The target is a PIN domain-containing protein from Chloroflexota.

Target sequence: MLLPEYVSSDEIFIDANIWSYFALRNPNFQTDCTQFLERVEQGQVRGATSNFVLNEVIHVILIGKGSEILQTDRISKIKEQLKKDAELSAQCYKACSDFLDYVNVLKAKGLRIIDVGQDVIAASLDLGKTYKLLATDALHTATCQAQSIKHIATNDADFDNVSFLAVWKPQTPPAVSPQPPNHPTT

Starting minibinder sequence: QEEEEEIDEKIAKQRAKFRKLLKRLSKLGGGGAIKLFSIIFNTPFKDYDKVLDEQEKALEKLEKEQ

The predicted pose of the binder on its target:
């Protein structure tokens, strides 16, 4: 189902790629993700996310800002420079702080940030086996199950096989063929 | 080393101002906080203070108009 069409009063779990497309202005998906998060800010959508999702987004922001500053898409070089260039590290982590400060605005407007504990981590193993999910997706699935959340905002097709989740995806622009992941389209 | 401490102090001041503007914009509603975030997040570090000042002036005008 399409993310702009989400109109339920039920909670929706917001996956890392929704946050990342919004923050880093993905040319294909930023519009839908930004408009969706604006609806969360305005109290029109009951959003939820997790401490583990936010940590994933922090990693993506570090790499994305590092790429922007260093003018390269070579991930190994970005990681190497982040480990030894204090000014680069400070600038990239400033972007992460700005992101979390915005998330706190959404929290004040009703966004729920779920603290995922060990009991949910343990429960995720069975969901990972049942739905053939990798560890992070299995954890988000287990988080939704534990909280009785039946909707997820994500662009990840791996959640399509989870029988108790309705998946809401940002739109790909019309008539655009898939591009390699490292080459954004306009 | 002293340059690292100067950058950290600058970032801390910038963050405090950004958080204040976010809070003020969130009270006005209308998606102002998401717009401020998008502007600041995409602002080069060298321009950050200038852009924060511009956003503060714009916000003061909006608050007067209510």
């Amino acid at each position: 189902m399409l993310l702009p069409e989400y109109v339920s009063s039920d909670e929706i779990f917001i996956d890392a790629n929704i946050w990342s497309y919004f923050a880093l202005r993905n040319p294909n998906f930023q519009t839908d993700c930004t408009q969706f998060l604006e609806r969360v800010e305005q109290g029109q959508v009951r959003g939820a996310t997790s401490n583990f999702v936010l940590n994933e987004v922090i990693h993506v922001i570090l790499i994305g800002k590092g790429s922007e500053i260093l003018q390269t898409d070579r991930i190994s070089k970005i990681k190497e420079q982040l480990k030894k260039d204090a000014e680069l590290s400070a600038q990239c982590y400033k972007a992460c702080s700005d992101f979390l400060d915005y998330v706190n605005v959404l929290k004040a407007k009703g966004l729920r940030i779920i603290d995922v504990g060990q009991d949910v981590i343990a429960a995720s193993l069975d969901l990972g086996k049942t739905y053939k999910l990798l560890a992070t997706d299995a954890l988000h699935t287990a988080t939704c199950q534990a909280q009785s959340i039946k909707h997820i905002a994500t662009n990840d097709a791996d959640f399509d096989n989870v029988s108790f989740l309705a998946v809401w995806k940002p739109q790909t622009p019309p008539a655009v063929s898939p591009q390699p992941p490292n080459h954004p389209t306009t | 080393q002293e340059e690292e401490e100067e950058i950290d102090e600058k970032i801390a001041k910038q963050r405090a101002k950004f958080r204040k503007l976010l809070k003020r914009l969130s009270k006005l509603g209308g998606g102002g906080a998401i717009k401020l975030f998008s502007i600041i997040f995409n602002t080069p570090f060298k321009d950050y203070d200038k852009v924060l000042d511009e956003q503060e002036k714009a916000l003061e005008k909006l608050e007067k108009e209510q």

All structures and binding changes described here were predicted by a model, not measured.

Predicted binding after p.Ile11Val + p.Ile34Val + p.Phe37Trp deteriorated. In the binder's first helix, Val11 no longer reached target Ala90. In the second, Val34 lost target Phe22, while Trp37 kept target Phe99 and Tyr102 but gave up Phe22, Ala23 and Asp98. New polar contacts elsewhere apparently did not repay the lost packing.

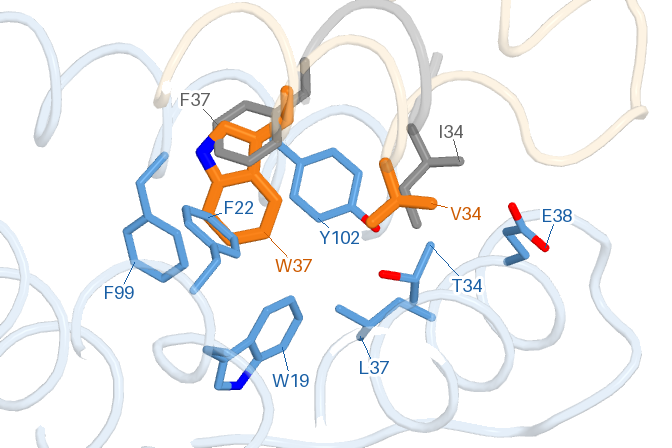
p.Ile34Val and p.Phe37Trp near target Phe22, Phe99 and Tyr102, with old side chains gray, new ones orange and target residues blue. The close-ups each come from a single predicted structure, whose polar contacts are dashed; the text goes by what most predictions agree on, which may be fewer bonds.

With p.Phe37Arg + p.Ser38Tyr in place, the binder was expected to bind far worse than the starting design. The model could not place it reliably. Binder Phe37 had lain among target Phe22, Ala23, Phe99 and Tyr102, a hydrophobic setting that probably suited charged arginine poorly, although the bulkier residue at 38 may have contributed.

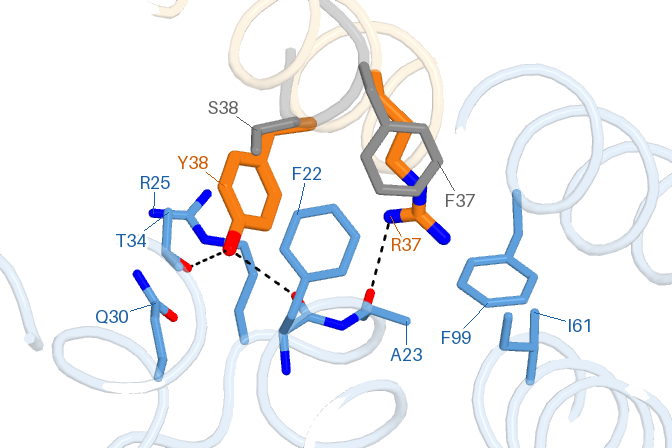
p.Phe37Arg and p.Ser38Tyr beside target Phe22, Ala23, Arg25 and Phe99.

Following p.Ile11Phe + p.Leu22Arg + p.Ile34Phe, modelled binding was far weaker than for the best design so far. No dependable arrangement emerged. Binder Leu22 and Ile34 had both rested against target Tyr102, so added charge and bulk may have disrupted that shared patch.

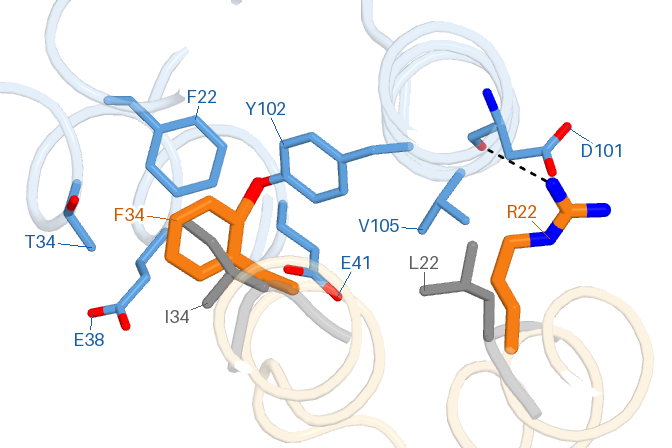
p.Ile34Phe and p.Leu22Arg around target Phe22, Tyr102 and Val105.

Placed in the best design so far, p.Phe37Glu + p.Ile40Asn + p.Phe41Trp shifted predicted binding sharply downward. The binder's position became uncertain. Its Phe41 had nestled against target Ala23, Leu24, Ile61, Lys65 and Ala95, whereas Ile40 had only grazed target Asp98. Tryptophan may have been too large, and Glu37 put a negative charge into a hydrophobic site bordered by that same aspartate.

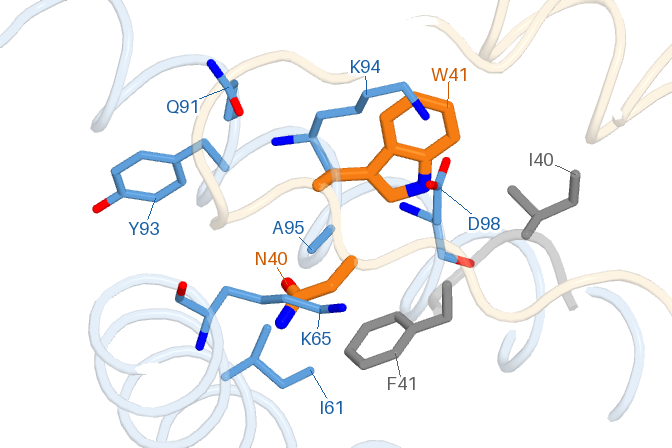
p.Phe41Trp and p.Ile40Asn, laid onto the earlier design's pose, near target Ile61, Lys65, Ala95 and Asp98.

Computed binding after p.Arg15Thr + p.Ala33Arg declined. Binder Arg33 gained a salt bridge with target Glu41, but the short Thr15 could not maintain arginine's bridge to target Asp101. Binder Ser26 also lost its backbone hydrogen bond with target Lys109. One ion pair evidently did not guarantee a replacement for another.

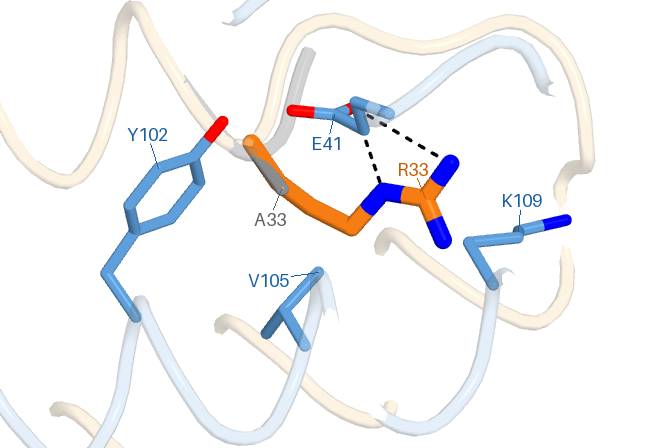
p.Ala33Arg beside target Glu41, Val105 and Lys109.

Carrying p.Ser26Glu + p.Phe37Ile + p.Ile40Lys, the binder was predicted to bind much worse, and the model found no convincing placement. Isoleucine kept position 37 hydrophobic, so the site may also need phenylalanine's flat ring. The two new charges prevented a clean test of that idea.

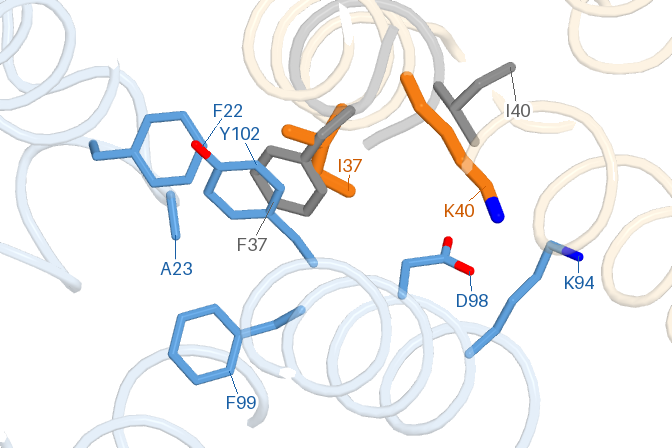
p.Phe37Ile and p.Ile40Lys near target Phe22, Asp98, Phe99 and Tyr102.

Following p.Glu4Trp + p.Ser38Gln + p.Phe41Val, the target was expected to be bound less well. Binder Gln38 added hydrogen bonds to target Thr34 and the Phe22 backbone. However, Val41 withdrew from target Ala23, Leu24 and Ile61, and Trp4 left target Ala86. The small valine probably underfilled the space phenylalanine had occupied.

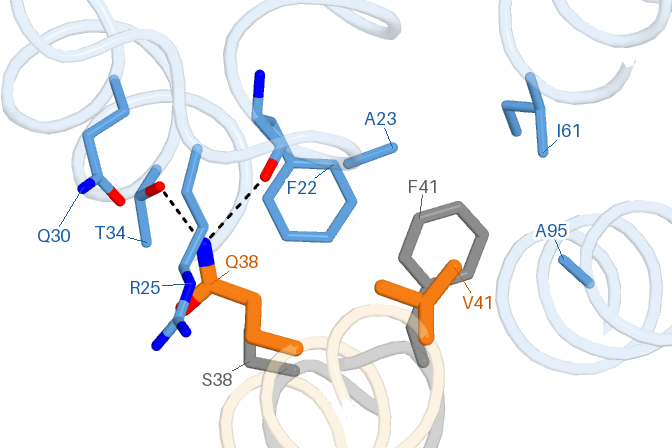
p.Phe41Val and p.Ser38Gln among target Phe22, Thr34, Ile61 and Ala95.

Introducing p.Ile11Tyr + p.Leu22Phe + p.Phe45Lys moved modelled binding unfavorably. Binder Tyr11 hydrogen-bonded to target Glu87, Lys45 in the third helix formed a salt bridge with it, and Phe22 kept leucine's partners. Yet binder Arg15 lost its bridge to target Asp101, and Ser26 its bond with target Lys109. Larger side chains may have nudged the first helix out of position.

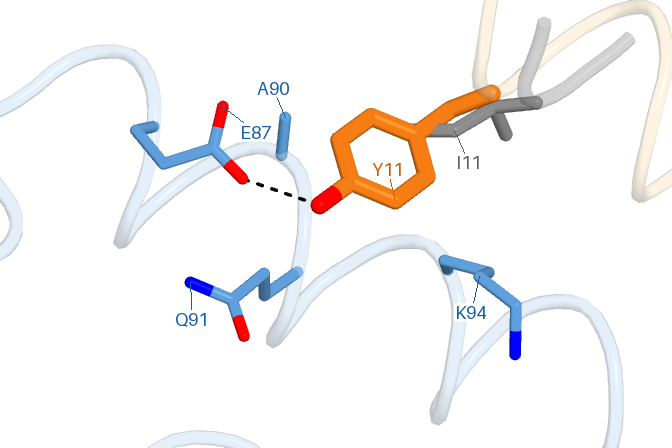
p.Ile11Tyr against target Glu87, Ala90, Gln91 and Lys94.

Predicted binding after p.Arg15Phe + p.Tyr48Lys worsened. Binder Phe15 lay against target Lys94 and Ser97 but could not pair with Asp101. Binder Lys48 lost tyrosine's hydrogen bonds to target Lys94 and Asp98, and brought a positive charge near that lysine. Either mutation could have been costly.

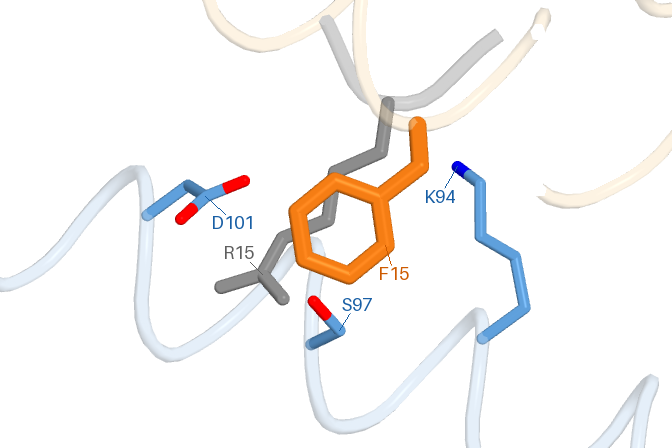
p.Arg15Phe near target Lys94, Ser97 and Asp101.

With p.Arg15Ile + p.Leu22Phe + p.Gly30Ala, the binder was expected to hold the target more weakly. Binder Ile15 touched only target Lys94, Phe22 kept leucine's neighbors, and Ala30 in the loop made no lasting contact. This candidate again lacked the bridge from position 15 to target Asp101 and the bond from Ser26 to target Lys109, suggesting that these links mattered.

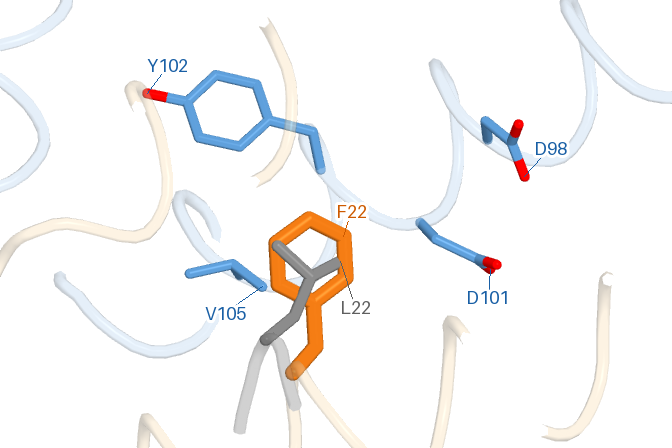
p.Leu22Phe beside target Asp101, Tyr102 and Val105.

Following p.Gly31Arg + p.Ile34Tyr, computed binding fell below that of the best design so far. Binder Arg31 found no steady partner despite the target's nearby glutamates. Tyr34 hydrogen-bonded to target Glu38 but lost Leu37. Isoleucine may have fitted better, or the loop may have needed glycine's flexibility.

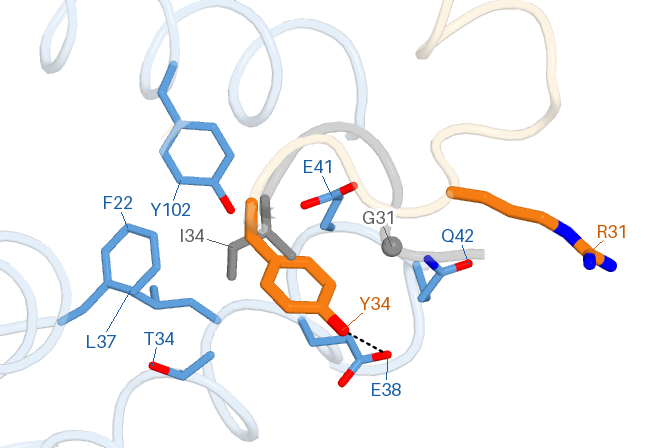
p.Ile34Tyr and p.Gly31Arg near target Leu37, Glu38, Glu41 and Gln42.

Placed in the best design so far, p.Glu4Leu + p.Asn42His shifted predicted binding favorably. Binder Asn42 had simply rested against target Arg25. His42 hydrogen-bonded to that arginine and to the backbone of target Ala23, and also lay against Leu24, plausibly because its ring combines polar atoms with a flat surface. Leu4 kept the contact with target Ala86 while removing a negative charge near target Glu87. Neither mutation was tested alone, and both were carried forward.

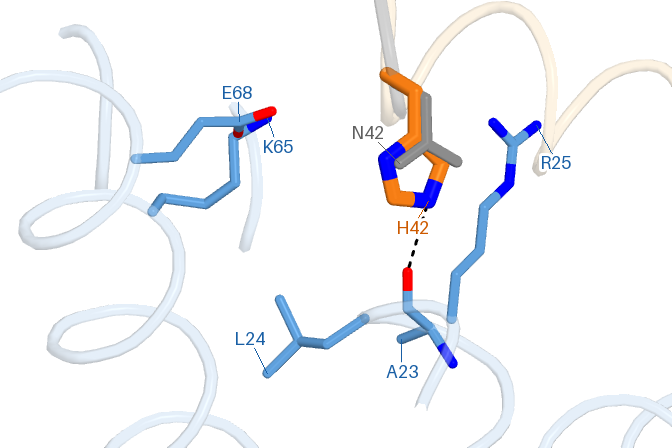
p.Asn42His beside target Ala23, Leu24 and Arg25.

Modelled binding after p.Ile11Leu + p.Leu22Asn + p.Ser38Asp deteriorated greatly relative to that new best design. Binder Leu11 preserved isoleucine's contacts, and Asp38 formed a salt bridge with target Arg25. Asn22, however, lost target Asp101 and Tyr102, keeping only Val105. A polar residue on this hydrophobic patch was a likely cause.

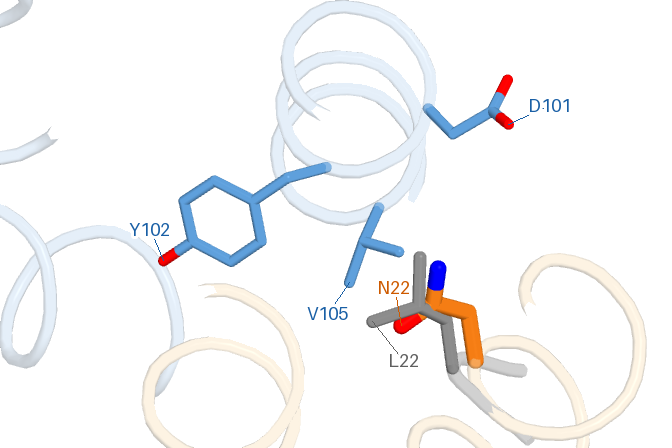
p.Leu22Asn near target Asp101, Tyr102 and Val105.

With p.Leu22Thr + p.Lys35Arg in place, the binder was predicted to bind worse. Its Arg35 gained a salt bridge with target Glu38, but Thr22 merely brushed target Val105 and no longer reached Asp101 or Tyr102. As with asparagine, the lost packing seemed to outweigh a new ion pair.

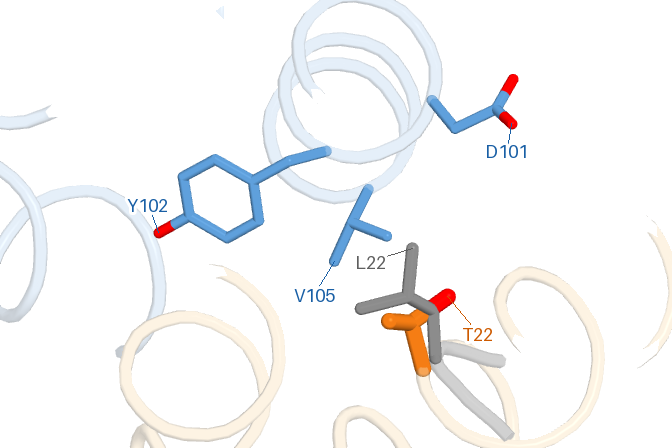
p.Leu22Thr near target Asp101, Tyr102 and Val105.

Following p.Glu3Thr + p.Lys23Asp + p.Tyr48Gln, the target was expected to be bound better than by the best design so far. Binder positions 3 and 23 had no stable target contact before or after. Gln48 hydrogen-bonded to target Lys94, replacing tyrosine's packing there and its bond to target Asp98. Several other contacts disappeared, and binder Glu2 came near the like-charged target Glu87, so the contacts did not explain the gain. All three mutations were kept.

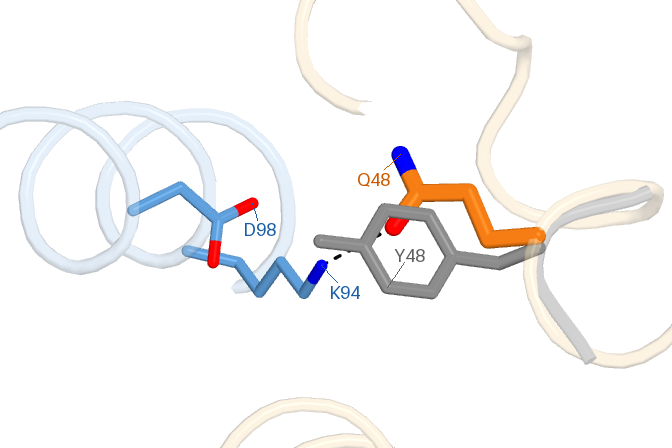
p.Tyr48Gln beside target Lys94 and Asp98.

The best design overall combined p.Glu3Thr + p.Glu4Leu + p.Lys23Asp + p.Asn42His + p.Tyr48Gln. It had a confidently modelled interface and was predicted to bind far better than the starting design.

Final minibinder sequence: QETLEEIDEKIAKQRAKFRKLLDRLSKLGGGGAIKLFSIIFHTPFKDQDKVLDEQEKALEKLEKEQ

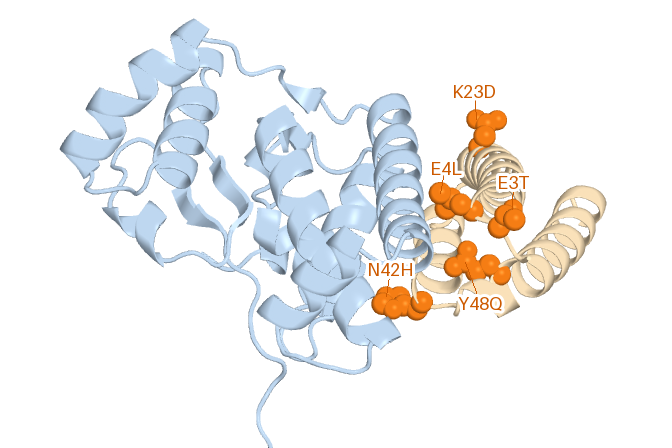
The final complex, with the target pale blue, the binder pale orange and side chains that differ from the start as orange spheres.

The predictions favored a closely fitted hydrophobic core, though every candidate combined mutations, so individual preferences remain inferences. On the binder, that meant Phe37 against target Phe22, Phe99 and Tyr102, Phe41 against target Leu24, Ile61 and Ala95, Ile34 against target Phe22 and Leu37, and Leu22 against target Tyr102 and Val105. Binder Ile11 supported this core at target Ala90 and Lys94.

Around it, the predictions favored a long, positive Arg15 paired with target Asp101, a hydrogen-bonding His42 at the target's Ala23–Arg25 stretch and, more tentatively, Leu4 near target Ala86 and a neutral Gln48 by target Lys94. They disfavored charging, shrinking or enlarging the core side chains, and giving up that packing for extra salt bridges at the edge.